Substitutions in an antibody Fv against a HicB-like antitoxin

The target was a protein containing a HicB-like antitoxin domain, from bacteria of the Bacteroidota/Chlorobiota group. The site on it combined a histidine-rich patch of strands, the adjoining acidic loops and a partly hydrophobic helical face.

Target sequence: MQNMFTFKIEPDEGEFHSWIPELPGCHTHGKTVAEAMQNLKDAMRLYLEVELEKNIAEQALEFVA

Starting Fv: VH: QVQLQQSGAELVKPGASVKLSCKASGYDFTDFAINWVRQRPEQGLEWIGWILAINGKTQYNEKFKGKATLTTDTSSSTAYMQLSRLTSEDSAVYFCARIKPGSGLAYWGQGTLVTVSA VL: DIVMTQSPATLSVTPGDRVSLSCRASQSVYNYFHWYQQKSHESPRLLIKYASTRVSGIPSRFSGSGSGSDFTLSINSVEPEDVGVYYCQNDLAGILTFGAGTKLELK

The predicted pose of the binder on its target:
């Protein structure tokens, strides 16, 4: 799939900060690059699950109305 | 260094619209969304929404849908919020803010006072 | 929609007091939770990120604890410059919600 999210990471104040620019609010940190990347993947999974659940709930409300 | 510079105070009449600006500097404007936050007199902080400059994607607090419209001008690194059909309930200070990755809303503008008065 | 409930609404203190401010989320926000301080006529300042991590430059008298839905901000020896309003905030999945704030005042 060519439309993948961008994973960014940078060192900051003795740790690493990571984020996905396309998903505002999807960001995290870690003591190592590997930890920060794993935490970001976990944050992304949760972000997308919540977003999907919200979209399903909104569609259900439209059917009831 | 990341800076968010907001437009000056507004005095407007009920029923009018106002467009507030937030000029960003010190980073690539397309990398991060700009968040907007309202604070009415003696009240707490209320998140209005965010806009992501790279593609214009927005997210709004349901309370502000129909009241606030978020836009950007990437060439000037400026985010805008238009507030429509103003009433006295819209009198407040409006902040823009940006996340710092691995953190929270770490960068804040100085706020813009909007006063709605007959 | 996630509701953030802060208590107490106002906390009157004497310098040197040890205080705790509470924030409860209506459902789990995991650790996507932050504390802010706002002094009179200023923009909010981020204090604690991810429930328990102090932001650089924040005095060590501030600490945060909790996870899921129950969170606490502690100040182990209040100083006069700590007067202001403290807000909790979650940003789970890019949806931001603030609590109503706890006002910290002297006396």
């Amino acid at each position: 799939m060519q439309n993948m999210f961008t994973f960014k990471i940078e060192p900051d104040e003795g740790e690493f900060h990571s984020w996905i620019p396309e998903l505002p609010g999807c960001h995290t940190h870690g003591k190592t690059v590997a930890e920060a990347m794993q935490n970001l993947k976990d944050a992304m999974r949760l972000y997308l699950e919540v977003e999907l659940e919200k979209n399903i709930a909104e569609q259900a409300l439209e059917f009831v109305a | 260094q990341v800076q968010l510079q907001q437009s000056g105070a507004e005095l407007v009449k009920p029923g009018a619209s106002v467009k507030l600006s937030c000029k960003a500097s010190g980073y690539d404007f397309t990398d991060f969304a700009i968040n907007w936050v309202r604070q009415r007199p003696e009240q707490g902080l209320e998140w209005i929404g965010w806009i992501l400059a790279i593609n214009g994607k927005t997210q709004y607090n349901e309370k502000f849908k129909g009241k606030a419209t978020l836009t950007t001008d990437t060439s000037s690194s400026t985010a805008y919020m238009q507030l429509s059909r103003l009433t006295s309930e819209d009198s407040a200070v409006y902040f823009c803010a940006r996340i710092k990755p691995g953190s929270g809303l770490a960068y804040w503008g100085q706020g813009t006072l909007v006063t709605v008065s007959a | 929609d996630i509701v953030m409930t802060q208590s107490p609404a106002t906390l009157s203190v004497t310098p040197g007091d040890r205080v705790s401010l509470s924030c409860r989320a209506s459902q789990s926000v995991y650790n996507y939770f932050h504390w802010y301080q706002q002094k009179s006529h200023e923009s909010p300042r981020l204090l604690i990120k991810y429930a328990s991590t102090r932001v650089s430059g924040i005095p060590s008298r501030f600490s945060g604890s909790g996870s899921g839905s129950d969170f606490t901000l502690s100040i182990n020896s209040v100083e006069p410059e700590d007067v202001g309003v403290y807000y909790c905030q979650n940003d789970l999945a890019g949806i931001l919600t603030f609590g109503a704030g706890t006002k910290l005042e002297l006396k």

All structures and binding effects here were computed rather than measured, and may be mistaken. Antibody residues are marked HC for heavy chain or LC for light chain, numbered sequentially along each, and unmarked residues belong to the target.

In the starting model, HC CDR3 lay along the strands at His17, Trp19, His27 and Thr28, relying largely on backbone hydrogen bonds. HC Ala33, HC Trp50 and HC Leu52 gathered around Pro24, while LC CDR1 and CDR3 covered the helix around Leu46, Tyr47 and Val50. Salt bridges reached Lys8, Asp12, Glu15 and Glu51. Each mutant was built on and compared with the best design so far, called the reference.

With proline in place of LC Ser56, computed binding went up. The serine, in CDR2, had only grazed Glu13 in a target loop, whereas the proline packed against it. The ring probably offered a better surface for the aliphatic part of the glutamate, and it may also have stiffened the local backbone. This mutant became the reference.

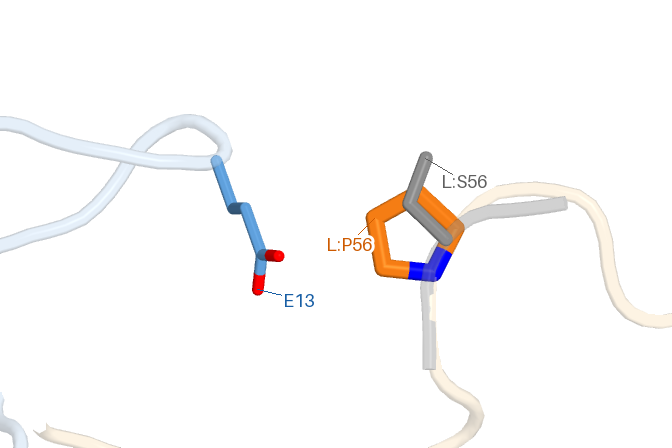
Proline in place of LC Ser56 beside Glu13, with the old side chain gray, the new one orange and target residues blue. Only one of the repeated predictions is pictured each time, with dashes for its possible hydrogen bonds; the text counts only contacts that most of the models share.

Arginine in place of LC Gly94 was predicted to diminish binding. The glycine, in CDR3, had lain at the fringe of Pro24, Gly25 and Tyr47. The arginine rested against Tyr47 and formed a salt bridge with Glu51, and LC Asp91 gained a hydrogen bond to His27, although HC Leu52 came away from Glu22. These contacts did not readily explain the decline; perhaps ordering a long, charged side chain cost more than it returned. The glycine stayed.

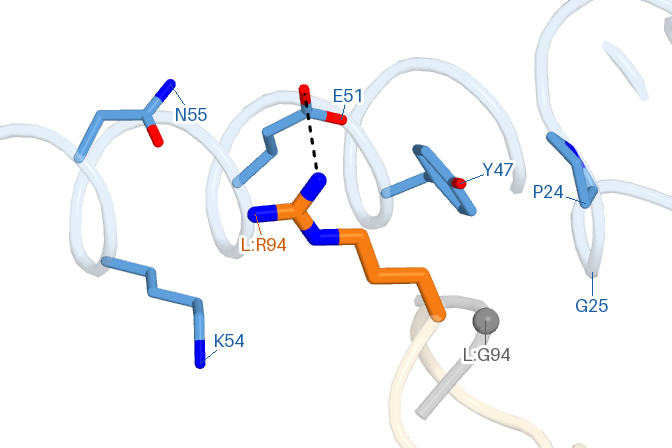
Arginine in place of LC Gly94, with target residues including Pro24, Gly25, Tyr47 and Glu51.

Tyrosine in place of HC Gly102 made the antibody more likely to bind, by the model. The backbone hydrogen bond from this CDR3 position to His27 survived, while the new side chain lay against His17, Thr28 and His29 and hydrogen-bonded to His29. Tyrosine suits such a surface, having a flat face for histidine rings and a hydroxyl for their nitrogens.

Elsewhere, HC Asp31 regained its starting salt bridge with Lys8, LC Leu92 reached Val50, and LC Ala93 made a backbone hydrogen bond to Tyr47. LC Tyr32 drew back from Ala43 and Leu46, and LC Lys49 parted from Glu15. The substitution was carried forward alongside LC Pro56.

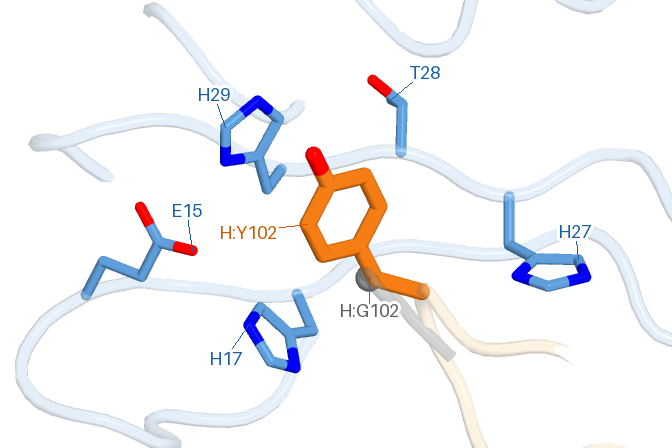
Tyrosine in place of HC Gly102, among Glu15, His17, His27, Thr28 and His29.

The next mutant combined serine in place of HC Pro101, asparagine in place of HC Tyr102 and leucine in place of LC Ala93, and computed binding went down sharply. In the reference, the proline had sat against Trp19, the tyrosine across the histidine patch, and the alanine against Tyr47 and Val50. The mutant could not be placed reliably on the target, so there were no new contacts to read and no way to apportion the loss. None of the substitutions was kept.

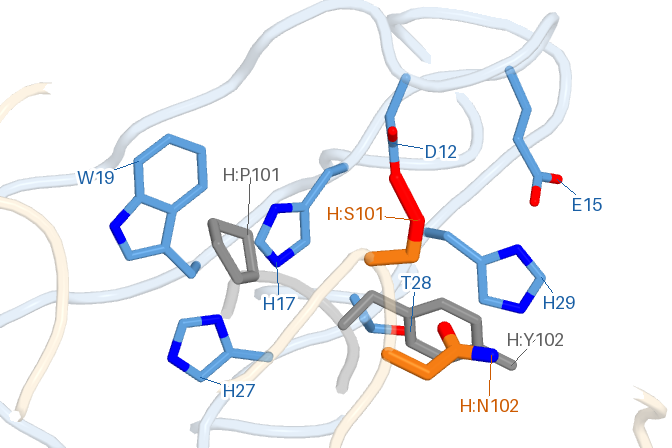
Serine in place of HC Pro101 and asparagine in place of HC Tyr102, shown with His17, Trp19, His27, Thr28 and His29.

Aspartate in place of HC Tyr102 was predicted to diminish binding greatly. It still touched His17, Thr28 and His29 and kept the backbone bond to His27, but the hydrogen bond to His29 was gone. HC Pro101 picked up packing against His17, while HC Lys100 and LC Lys49 lost the salt bridges they had by then formed with Glu13. A carboxylate was probably unwelcome so near the acidic stretch of Asp12, Glu13 and Glu15, and a poor substitute for a broad ring. The tyrosine remained.

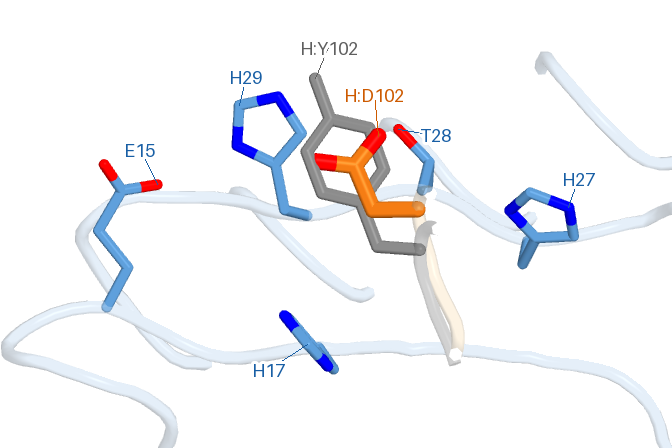
Aspartate in place of HC Tyr102, with Glu15, His17, His27, Thr28 and His29.

Phenylalanine in place of HC Asp31 left the antibody less likely to bind, by the model. The aspartate, in CDR1, had both leaned on Lys8 and paired with its charge. The phenylalanine still lay along the lysine and also reached Pro21, but the added nonpolar contact apparently did not repay the missing salt bridge. The reference was unchanged.

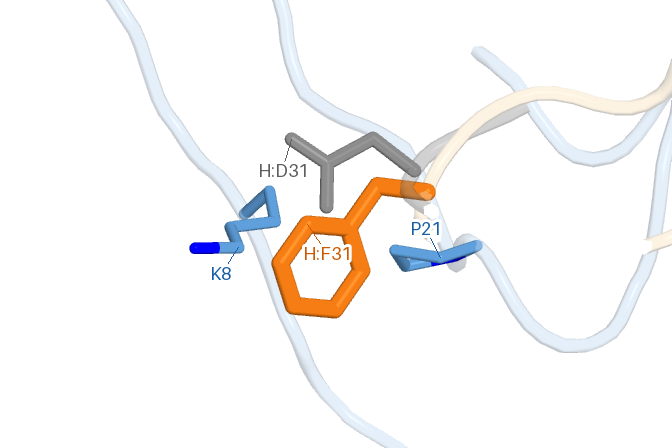
Phenylalanine in place of HC Asp31, near Lys8 and Pro21.

When glycine was put in place of LC Ala93, computed binding went down. The alanine had fitted against Tyr47 and Val50 on the helix, with a backbone hydrogen bond to Tyr47. Glycine only brushed those residues, and renewed packing of LC Tyr32 against Leu46 did not compensate. The methyl group seemed to provide a useful hydrophobic contact, and may also have steadied the loop, so the advantage stayed with alanine, which was retained.

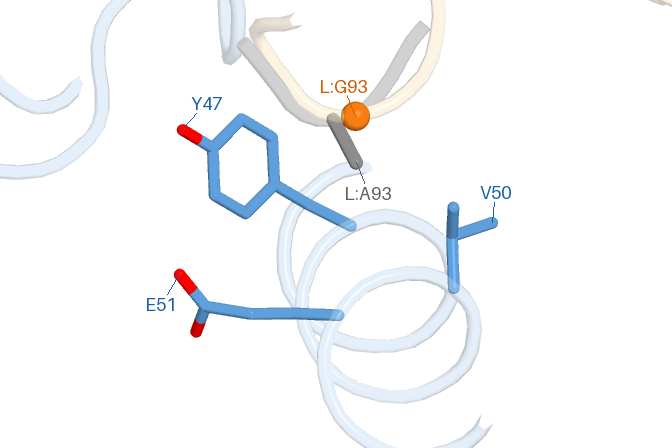
Glycine in place of LC Ala93, beside Tyr47, Val50 and Glu51.

Tyrosine in place of HC Pro101 made binding far less likely, by the model. The proline had rested against the indole of Trp19 and made a backbone hydrogen bond to His17, whereas the mutant gave no trustworthy arrangement of the complex. The substitution may have removed a constraint that shaped CDR3 to the strands, something an aromatic ring could not supply. The proline was kept.

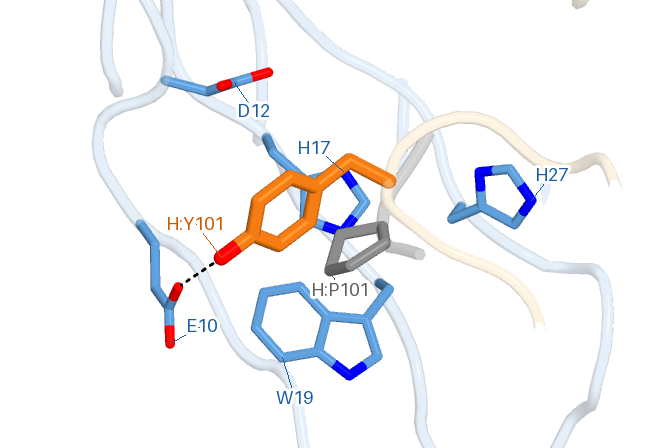
Tyrosine in place of HC Pro101, shown with Glu10, Asp12, His17, Trp19 and His27.

Together, tyrosine in place of HC Asp31, histidine in place of HC Ile54 and histidine in place of LC Tyr50 were predicted to diminish binding severely. HC Tyr31 touched Lys8 but could not form the salt bridge, and HC His54 was as marginal to Glu22 as the isoleucine had been. The shorter LC His50 scarcely reached His27, to which the tyrosine had hydrogen-bonded. On the helix, LC Leu92 left Val50 and LC Ala93 lost its bond to Tyr47. The missing polar interactions were plausible causes, though their shares could not be separated, and the mutant was dropped.

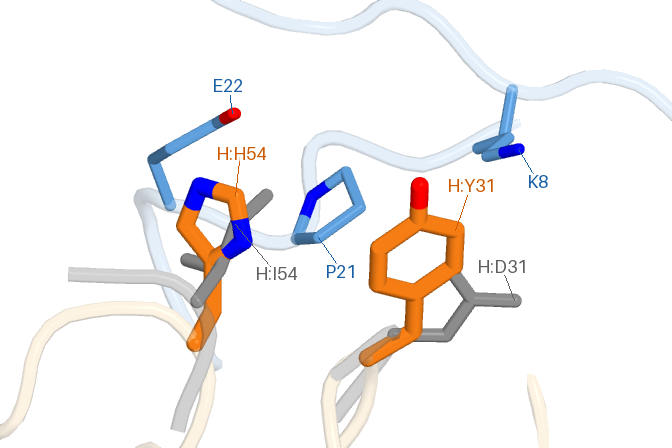
Tyrosine in place of HC Asp31 and histidine in place of HC Ile54, with Lys8, Pro21 and Glu22.

Alanine in place of HC Ser103 sent computed binding steeply down. The serine had made a backbone hydrogen bond to His27, whereas the alanine simply lay against that residue, and the bond from LC Ala93 to Tyr47 disappeared too. Since alanine has the same backbone atoms, the effect may have been indirect, with the serine hydroxyl helping to set the conformation of CDR3. Serine stayed in the reference.

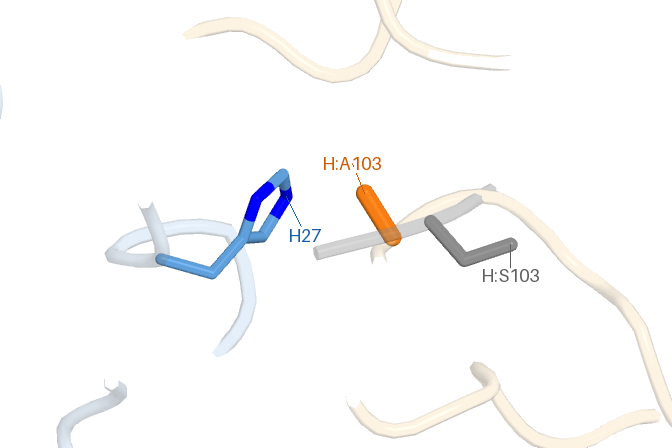
Alanine in place of HC Ser103, next to His27.

A mutant with isoleucine in place of HC Leu52, phenylalanine in place of LC Tyr32 and arginine in place of LC Lys49 was much less likely to bind, by the model. Locally, little changed. The isoleucine still covered Glu22 and Pro24, the arginine still paired with Glu13, and the phenylalanine settled against Leu46, which the tyrosine had only skimmed. Farther off, HC Lys100 lost its salt bridge with Glu13 and LC Ala93 its bond to Tyr47. The contacts only partly accounted for so large a drop from conservative substitutions, none of which was carried forward.

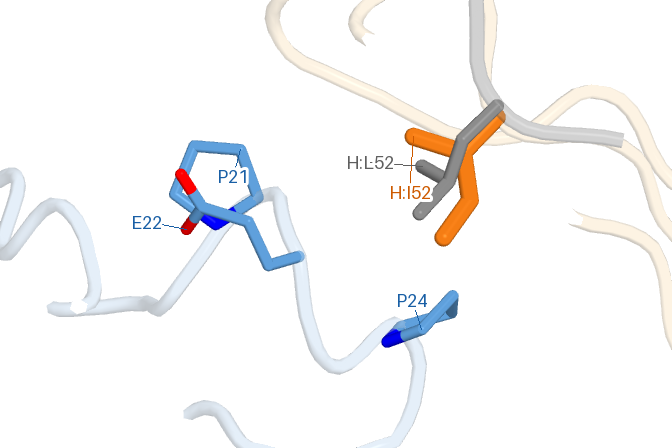
Isoleucine in place of HC Leu52, with Pro21, Glu22 and Pro24.

With methionine in place of LC Lys49, computed binding went far down. This framework lysine had formed a salt bridge with Glu13, and methionine, similarly long but uncharged, found no lasting contact with the target. HC Lys100 also let go of Glu13, although LC Tyr32 gained packing against Leu46. Positive charge here appeared to help hold the acidic loop against both antibody chains, and the lysine was retained.

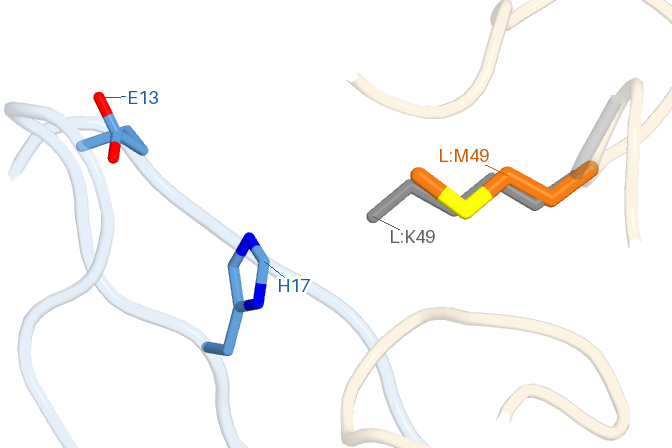
Methionine in place of LC Lys49, shown with Glu13 and His17.

Histidine in place of HC Phe32, valine in place of HC Ile54 and tryptophan in place of LC Tyr50 were together predicted to boost binding. The histidine lay against Trp19 as the phenylalanine had, and the valine gave up a faint contact with Glu22. The tryptophan exchanged the tyrosine's hydrogen bond to His27 for packing across His27 and Thr28, a reasonable use of its wider ring.

New hydrogen bonds appeared around the strands: a backbone bond from HC Asp31 to Trp19, one from LC Tyr32 to the backbone of His27, and another from LC Asp91 to His27. Those from HC Tyr102 to His29 and from LC Ala93 to Tyr47 were lost. The antibody may have seated more closely on the strands, though this mutant alone could not show which substitution was responsible. All three entered the reference.

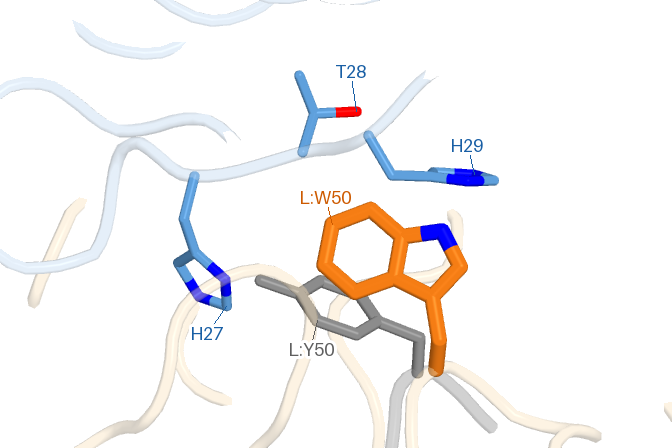
Tryptophan in place of LC Tyr50, beside His27, Thr28 and His29.

Serine in place of HC Pro101, this time on its own, brought computed binding down heavily. Where the proline had engaged Trp19 and His17, the mutant yielded no dependable binding geometry. A small polar residue had now fared like the bulky tyrosine, which suggested that the cause was the loss of proline's ring and backbone restraint more than crowding. The proline again stayed.

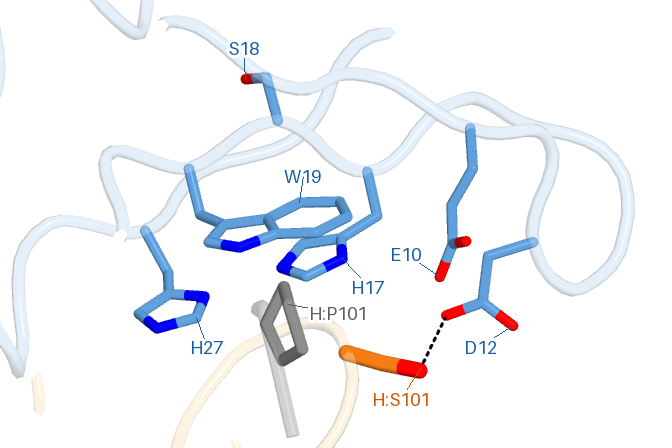
Serine in place of HC Pro101, with target residues including His17, Ser18, Trp19 and His27.

Combining leucine in place of HC Ile99, leucine in place of HC Tyr102 and arginine in place of HC Ser103 was predicted to diminish binding drastically. In the reference these residues had converged on His27, the isoleucine by packing, the tyrosine through a backbone bond and the serine by now only lightly. The tyrosine had also covered Glu15, His17, Thr28 and His29. The mutant's position on the target was too uncertain to interpret, so loss of the ring and crowding by arginine remained conjectures. It was set aside.

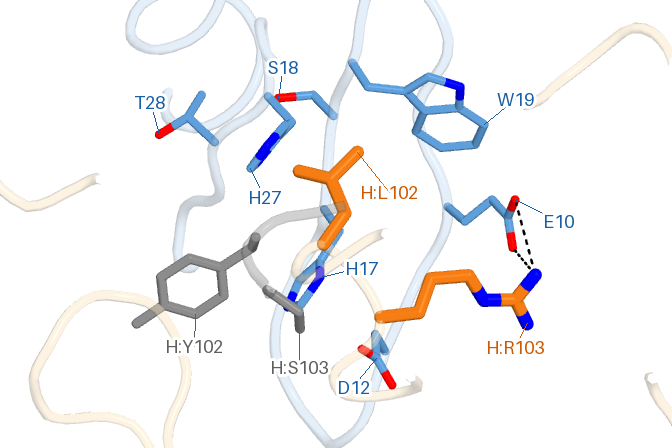
Leucine in place of HC Tyr102 and arginine in place of HC Ser103, shown with Asp12, His17, Trp19, His27 and Thr28.

Putting phenylalanine back in place of HC His32 made the antibody far less likely to bind, by the model. Either ring lay against Trp19, but with phenylalanine HC Ile99 came off His27 and LC Tyr32 lost its hydrogen bond to the His27 backbone. The reversion singled out the histidine as important in this background, perhaps because its smaller, polar ring let the neighbouring loops settle around His27. It left open what HC Val54 and LC Trp50 contributed. The histidine was kept.

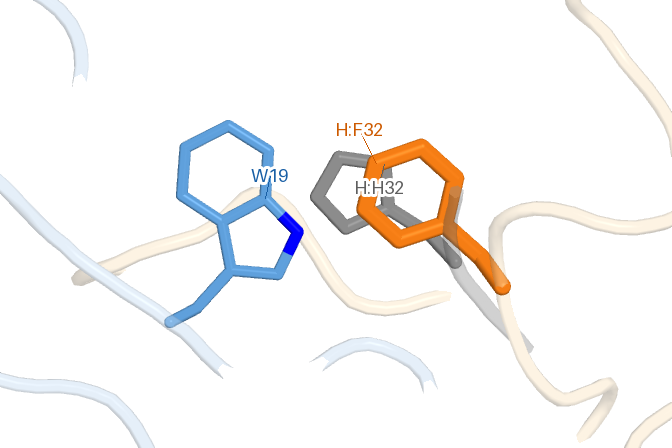
Phenylalanine in place of HC His32, next to Trp19.

The best design overall carried HC His32, HC Val54, HC Tyr102, LC Trp50 and LC Pro56. Its predicted binding was far better than that of the starting Fv, and its interface was modelled with confidence.

Final Fv: VH: QVQLQQSGAELVKPGASVKLSCKASGYDFTDHAINWVRQRPEQGLEWIGWILAVNGKTQYNEKFKGKATLTTDTSSSTAYMQLSRLTSEDSAVYFCARIKPYSGLAYWGQGTLVTVSA VL: DIVMTQSPATLSVTPGDRVSLSCRASQSVYNYFHWYQQKSHESPRLLIKWASTRVPGIPSRFSGSGSGSDFTLSINSVEPEDVGVYYCQNDLAGILTFGAGTKLELK

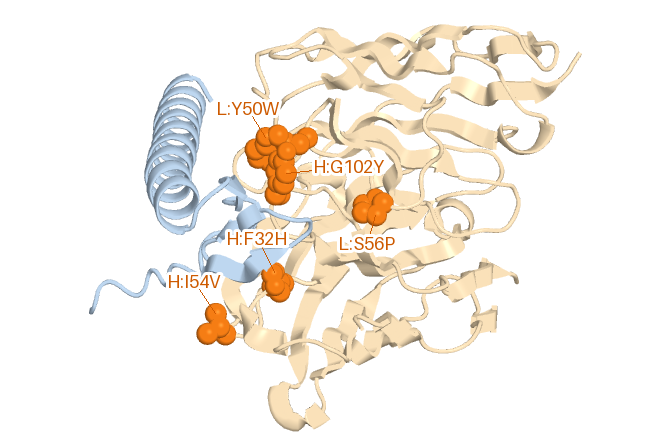
The whole final complex, with the target pale blue, the antibody pale orange and the side chains that differ from the start as orange spheres.

Above all, the predictions favored a binder closely fitted to the strand surface of His17, Trp19, His27, Thr28 and His29. That meant proline at HC 101 and histidine at HC 32 against Trp19, tyrosine at HC 102 across the histidines, and serine rather than alanine at HC 103. HC Ile99 and LC Trp50 completed the packing around His27, although neither was tested alone.

Around that core, they favored complementary charges, with aspartate at HC 31 for Lys8 and lysine at LC 49, joined by HC Lys100, for the acidic loop. On the helix, alanine at LC 93 did better than glycine, and glycine at LC 94 better than arginine. The changes to avoid, by the model, were replacing the HC CDR3 proline, putting an acid at HC 102 and trading salt bridges for nonpolar side chains. Neither added contacts nor conservative chemistry guaranteed better predicted binding.